Interviewer: We start with a 63-residue minibinder against a DUF4352 domain-containing protein from an unclassified Streptomyces.

The target sequence is: MRTRVTVAIAALLVATLAACNNTGSGEDNKATPKPSQSPTAATSTAPSEHLTFNKGYTWPDGLNVSVIDARVSTYYDEAPQAGYTGFRVLLYVSNEGQKPVDLHGVTLLVDGATTGGEALHRTFESGSKPLEGQLAPGTGSNFTDDWSMKTEYGKRIVVRVQRVADYSGQDFPEFTGDVTG

The starting binder is: QLPDIDFDALKDEEEGQAVLQYIVDRYAIFLANLTPENKKNIRRLKELFRELQHWRRRRAAAQ

Predicted starting complex, target first:
């Protein structure tokens, strides 16, 4: 998929970060020990936990996720390019909190663990169960997310599970494991 | 009405952060009202979010 040109969003640039940064008001030397130091981590891509498949991660609101496995898939509606391996990630999601959670805001990012090479998100209709809908408190279900990756990147992958509504991106797990099959 | 974003044209982390903020803000709007059109918009936002995260990783690797 190619993204076309438009960078009009730059006007929303975080100029406030720069402005927060510079003004000592002339008090000596500790002009900037402000507790309101912006969480510069808002630009961080580092996960809050590094996990393996079948381990659980729980957000503060009680949403719990685990990557169960990733299996080579041969039932594509669209065959991957030559030199790519398609696979399906199986994710268990449970709502251990007290309010319904919309799963539309949950997304995965997959990369090769050995090379760091990017996997490509795919849409396979057969047998898929995408992250969508509401998950009621006290319930859990399995979901699938489909990917392809250059075969030369090997079979070890890192699956990052993020909630896009958390615009810092800091509170998320990464799950490492192997594509099997 | 989600814009096309040319991630290869993003020049620095400030532009990346602006894109992230835009995506997060639009997610909140669409999640508050899940019409069929807004479900499509959410799928597109998920694509943009993945592209942004790949862009950030490529920048970090190039440094």
């Amino acid at each position: 998929m190619r993204t076309r040109v438009t960078v009009a969003i730059a006007a929303l640039l975080v100029a406030t970060l720069a402005a927060c940064n510079n003004t000592g008001s002339g008090e000596d030397n500790k002009a900037t020990p402000k507790p309101s130091q912006s969480p510069t981590a808002a630009t961080s891509t580092a996960p809050s936990e590094h996990l393996t498949f079948n381990k659980g991660y729980t957000w503060p609101d009680g949403l719990n996720v685990s990557v169960i496995d990733a299996r080579v898939s041969t039932y594509y509606d669209e065959a991957p390019q030559a030199g790519y391996t398609g696979f399906r990630v199986l994710l268990y999601v449970s709502n251990e909190g007290q309010k319904p959670v919309d799963l539309h805001g949950v997304t995965l990012l997959v990369d090769g663990a050995t090379t760091g090479g990017e996997a490509l998100h795919r849409t396979f209709e057969s047998g898929s169960k995408p992250l969508e809908g509401q998950l009621a408190p006290g319930t859990g279900s399995n979901f699938t997310d489909d990917w392809s990756m250059k075969t030369e990147y090997g079979k070890r992958i890192v699956v990052r599970v993020q909630r896009v509504a958390d615009y810092s991106g800091q509170d998320f797990p990464e799950f490492t494991g192997d594509v099997t099959g | 009405q989600l814009p096309d974003i040319d991630f290869d044209a993003l020049k620095d982390e400030e532009e990346g952060q602006a894109v992230l903020q835009y995506i997060v803000d639009r997610y909140a709007i669409f999640l508050a009202n899940l019409t069929p059109e807004n479900k499509k918009n959410i799928r597109r936002l998920k694509e943009l979010f993945r592209e942004l995260q790949h862009w950030r990783r490529r920048r970090a690797a190039a440094q």

How does it sit?

Designer: The structures and every shift in binding here are computed, not measured. The binder's second helix lies across the target's strands, running from target H104 past T107 and L109 to the acidic D111 and E118. Its first helix touches the target loops around H104 and V164, and also target T43. Each round is compared with the best design so far, the template.

Interviewer: First comes E14Q+I23M+K46L. E14 has no steady contact, I23 grazes target V164, and K46 hydrogen-bonds to the backbone of target H104, V106 and L131.

Designer: It ranks far lower, with no reliable placement on the target. Leucine cannot make lysine's hydrogen bonds, so K46L is a plausible cause, though it isn't tested alone.

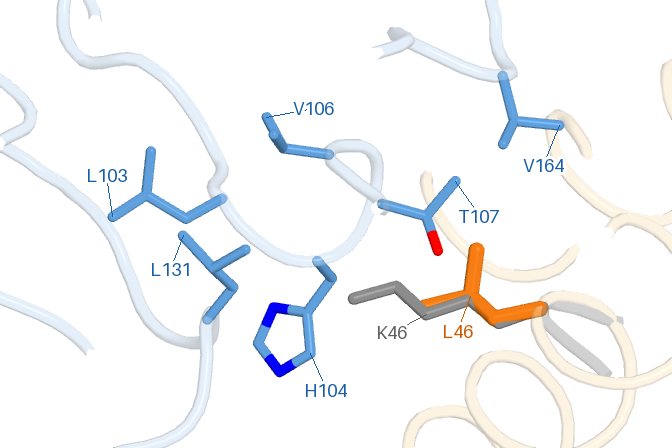
K46L on the template's pose near target H104, V106 and L131, with the old side chain gray, the new one orange and target residues blue. Each close-up shows one of several predicted models, with close polar atoms joined by dashes; the text counts only contacts that most of the models share.

Interviewer: What about D6E+E14Q+L20F? Of these, only L20 reaches the target, brushing its A42 and Y167.

Designer: The ranking hardly moves. In a shifted pose, F20 meets target S168 and Q14 meets target L17, while contacts with target T43 go. Gains and losses may cancel.

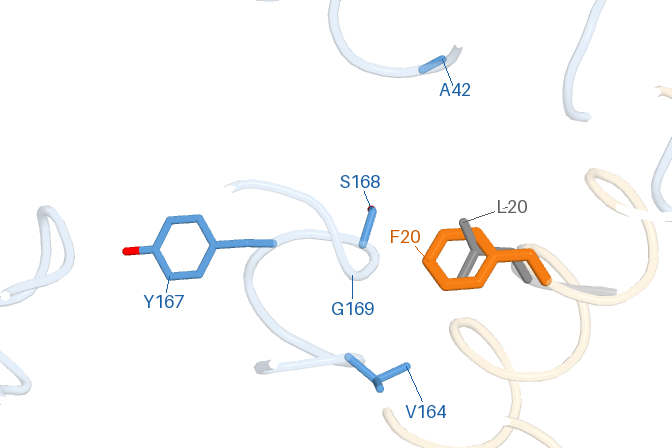
L20F beside target V164, Y167 and S168.

Interviewer: Q17 rests against target T43. What does Q17N do?

Designer: It ranks about level. The binder shifts, the shorter asparagine finds no steady partner, and E13 also leaves target T43. That contact seems to contribute little.

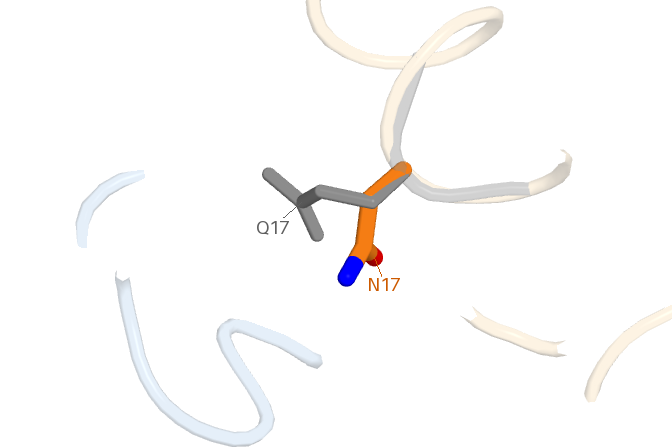
Q17N, with the old binder laid onto the new pose and no target residue close enough to draw.

Interviewer: And V24S, where the valine sits against target A165?

Designer: Again there is no real change. The binder moves, and S24 hydrogen-bonds to the backbone of target V164. Y27 bonds to the backbone of target H104, while L31 leaves that residue. Polar contacts may be compensating for lost packing.

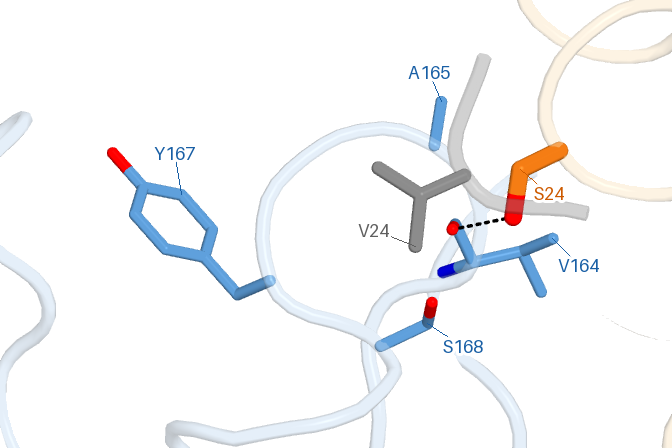
V24S near target V164, A165 and Y167.

Interviewer: L31A shortens a first-helix side chain that leans on target H104. How does it fare?

Designer: It ranks higher and becomes the template. A31 only skims target D102, but the pose adjusts and Y27 gains a hydrogen bond to that aspartate. Removing bulk probably lets the helix settle more comfortably against this loop.

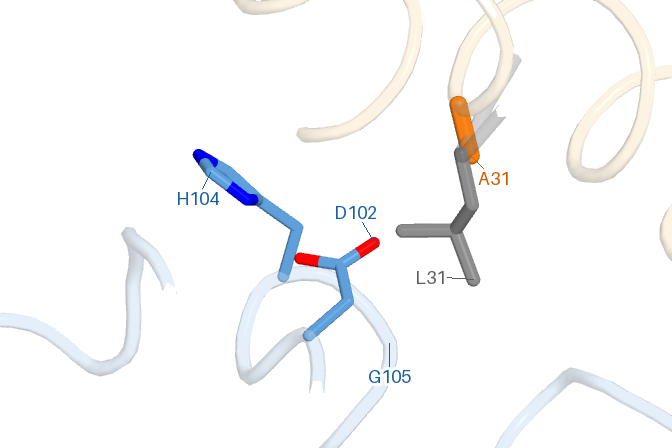
L31A beside target D102, H104 and G105.

Interviewer: Next is A18R+D25E+L52T, at positions with no steady target contact.

Designer: This ranks higher, and all three are carried forward. The new residues make no steady contact either, although V24 now lies against target V164 and R50 has its starting hydrogen bond to target T107 back. The effect may be indirect, and no single substitution can be credited.

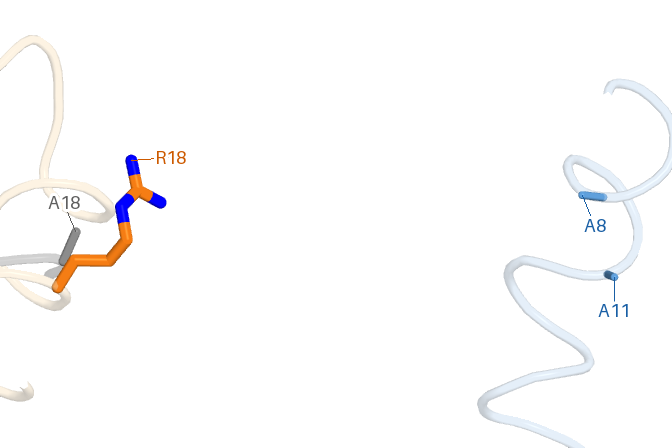
A18R with target A8 and A11.

Interviewer: Then R57I+R58A+A60G. R57 forms a salt bridge with target D111, bonds to the backbone of target T45 and lies against target R160. R58 pairs with target E118, and A60 grazes target T45.

Designer: The variant ranks lower. I57 still touches target T45 and R160, but A58 and G60 have no steady partners and the pose shifts. Losing positive charge beside an acidic patch is a likely cost, and glycine may also loosen the helix.

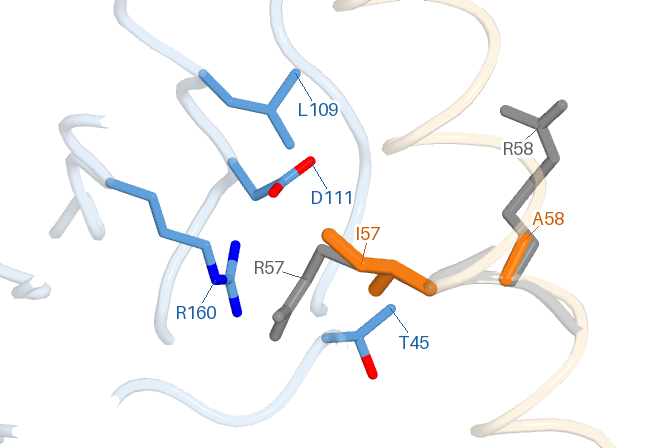
R57I and R58A near target T45, D111 and R160, with the old binder on the new pose.

Interviewer: What if R57S alone replaces that arginine, with its links to target D111 and T45?

Designer: That ranks lower too. Serine scarcely reaches target R160 and keeps neither link. The arginine's reach and polar bonds apparently outweigh any repulsion from target R160.

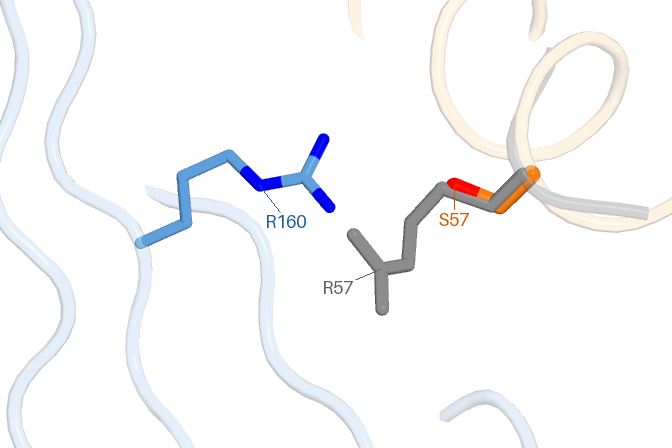
R57S near target R160, with the old binder on the new pose.

Interviewer: Now E13D+K46P+R57K. E13 brushes target A42 and T43, K46 bonds to the backbone of target H104 and V106, and R57 pairs with target D111.

Designer: It falls far below the template, and no dependable pose emerges. Proline would remove the lysine's bonds and disrupt the second helix, but the other substitutions could contribute.

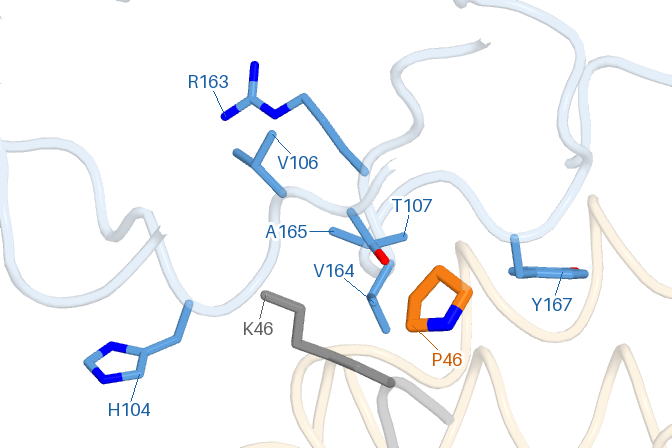
K46P on the template's pose, near target H104, V106 and T107.

Interviewer: How about E13L by itself, given that light touch on target A42 and T43?

Designer: It ranks far lower, and the binder's position becomes uncertain. Such faint contacts don't explain the drop. It also means the change at position 13 cannot be dismissed in the previous round.

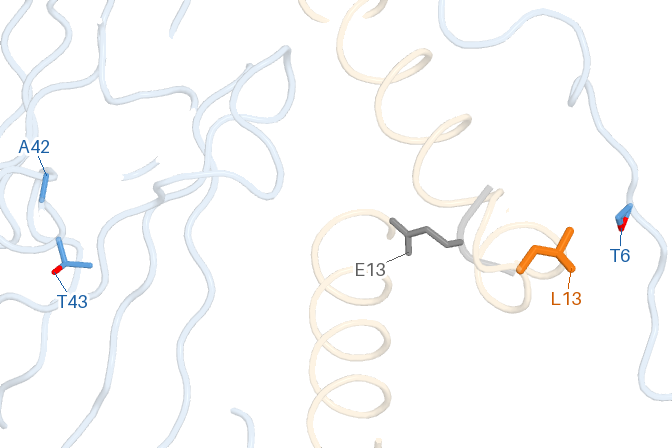
E13L with target T6, A42 and T43.

Interviewer: Take L34F+I42E+R50K. L34 and I42 both contact target H104. R50 hydrogen-bonds to target T107 and H121 and lies against target L109 and W147.

Designer: The ranking drops steeply, without a trustworthy complex. Lysine lacks arginine's broad, flat bonding group, while the other substitutions bring bulk and charge to the packing around target H104. Any of these could be responsible.

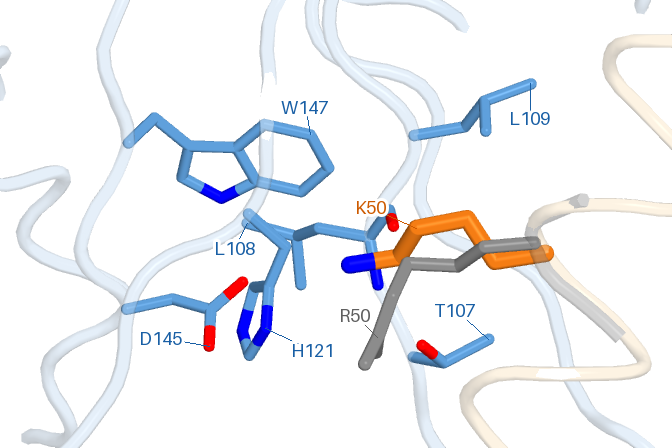
R50K on the template's pose, among target T107, L109, H121 and W147.

Interviewer: V24 now touches target V164 and Y167. What happens with V24Y?

Designer: Tyrosine ranks higher, giving a new template. It keeps both contacts and adds target A165. Since serine made little difference here earlier, the benefit probably comes from a large ring covering more of this loop than either small residue can.

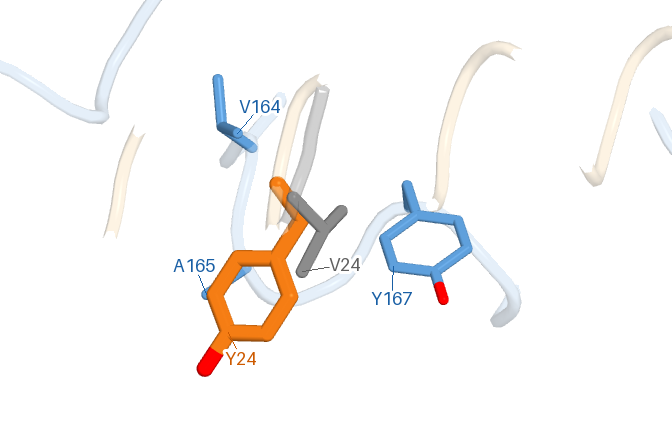
V24Y against target V164, A165 and Y167.

Interviewer: H54 hydrogen-bonds to target D111 and rests on target L109 and E118. How does H54K compare?

Designer: It ranks lower. Lysine keeps the packing but loses the hydrogen bond, and R50 and Q53 slip off target L109 as the pose moves. Even beside acidic residues, histidine's shape and bonding seem more useful than added charge.

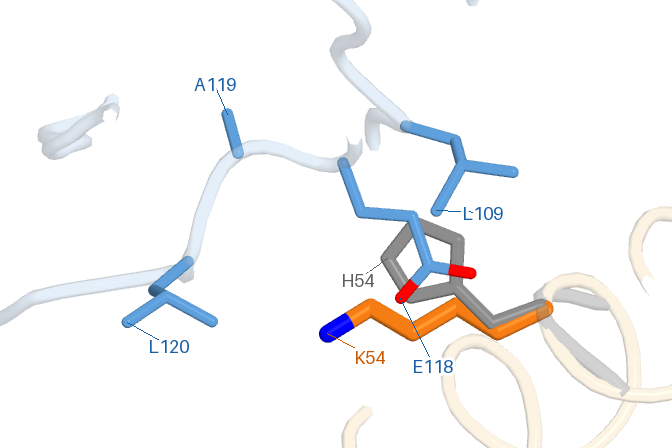
H54K near target L109 and E118, with the old binder on the new pose.

Interviewer: And R50N, replacing the arginine that spans target T107, L109, H121 and W147?

Designer: This one ranks far lower. N50 bonds to target T107, Q162 and the L108 backbone, and still touches target L109, but no longer reaches target H121 or W147. The binder shifts and Q53 loses its packing. New hydrogen bonds apparently cannot replace arginine's long reach across the strands.

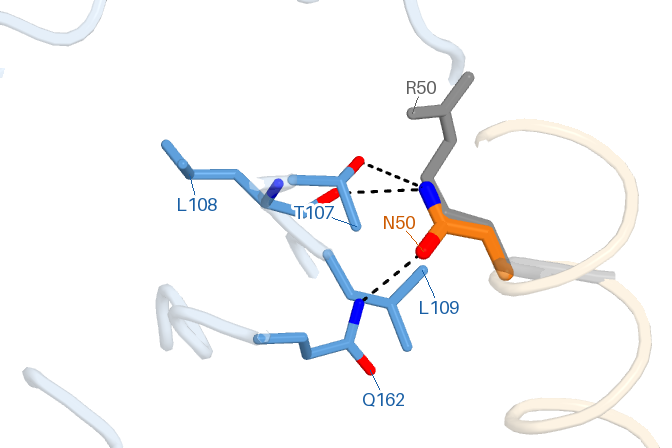
R50N near target T107, L108, L109 and Q162, with the old binder on the new pose.

Interviewer: Consider Q17E+F49H+H54R. Q17 skims target Y167 and S168, F49 nestles against target T107, Q162, V164 and Y167, and H54 bonds to target D111.

Designer: The combination ranks far lower and yields no convincing pose. Histidine would put a more polar ring into F49's largely nonpolar contact, and arginine might not fit at 54. This round cannot separate the effects.

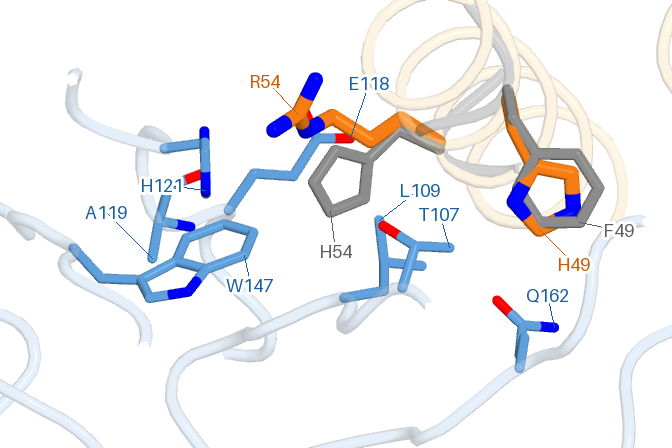
F49H and H54R on the template's pose, near target T107, L109, E118 and Q162.

Interviewer: What does Q17E do alone, at that glancing contact with target Y167 and S168?

Designer: It ranks about the same, so the template stays. E17 settles against target Y167 with no evident benefit. That points toward F49H, H54R or their combination in the previous round.

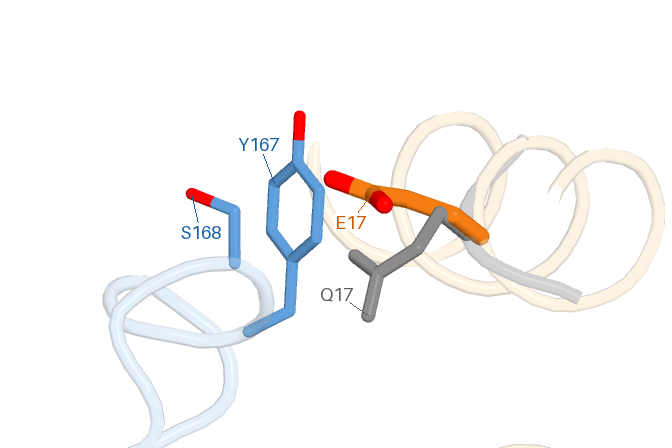
Q17E beside target Y167 and S168.

Interviewer: Then there is L20I+F49A+R58K. L20 contacts target Y167, F49 sits between target T107 and V164, and R58 makes a salt bridge with target E118.

Designer: It lands far lower, with the binding arrangement unresolved. Cutting phenylalanine to alanine would leave a gap in the middle of the interface. That is the likeliest cause, since the other substitutions are milder, but it isn't isolated.

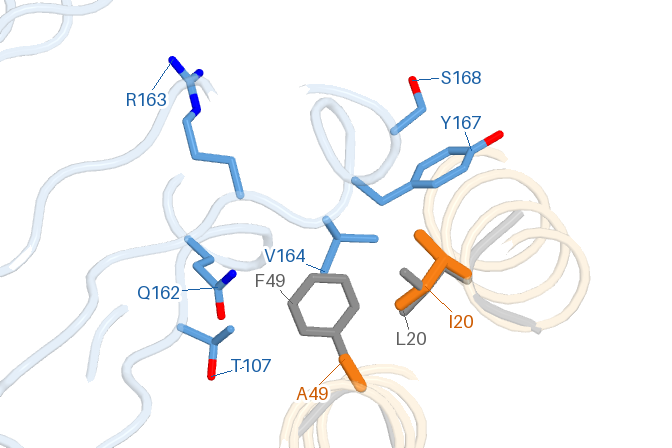
F49A and L20I on the template's pose, near target T107, Q162, V164 and Y167.

Interviewer: What about Y24V+L34E+H54R? Y24 covers target V164, A165 and Y167, L34 touches target H104, and H54 bonds to target D111.

Designer: It ranks far lower, even though R54 forms salt bridges with target D111 and E118. V24 retains only target Y167, undoing an earlier gain, and E34 brings negative charge close to target D102. F49, Q53 and R58 also lose packing. Together these costs probably outweigh whatever the salt bridges offer.

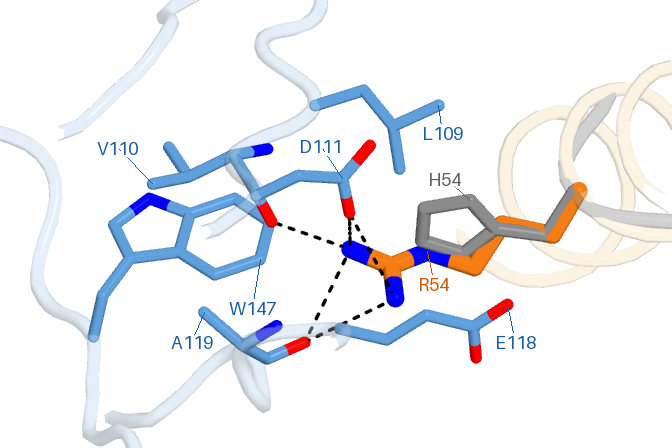
H54R among target L109, D111, E118 and A119.

Interviewer: Which design is best overall?

Designer: The one carrying A18R+V24Y+D25E+L31A+L52T. It ranks far higher than the start, and its predicted interface is confident.

Its sequence is: QLPDIDFDALKDEEEGQRVLQYIYERYAIFAANLTPENKKNIRRLKELFRETQHWRRRRAAAQ

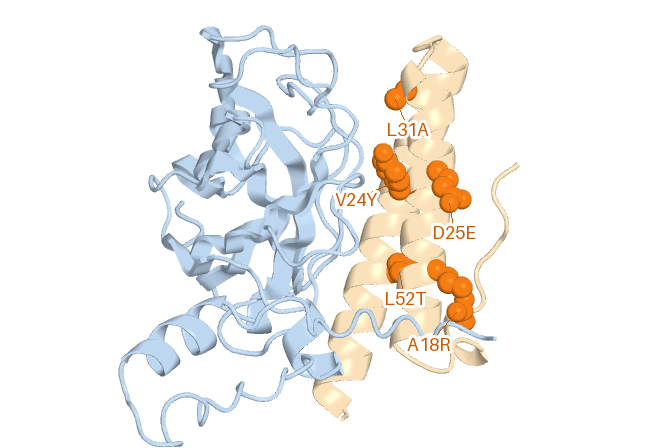
The final complex, with the target pale blue, the binder pale orange and side chains that differ from the start as orange spheres.

Interviewer: So what does this target want from a binder?

Designer: The predictions favor a second helix with long, polar side chains laid across the strands. R50 reaches target H121 and W147, H54 bonds to target D111, and R57 extends to target T45. Each ranks above the replacements tried alone there. They also appear to favor K46 against the backbone of target H104 and V106, an aromatic F49 by target V164, and R58 opposite target E118, though that evidence comes from combined substitutions.

On the first helix, they favor a large ring at 24 over the target's V164 to Y167 loop, and a small residue at 31, with Y27 bonding to target D102. Nonpolar L34 and I42 sit against target H104, while position 17 tolerates the polar alternatives tried.

They argue against shortening R50 or R57, putting lysine at 54 or leucine at 13, and, more tentatively, placing proline in the second helix or an acidic side chain near target D102.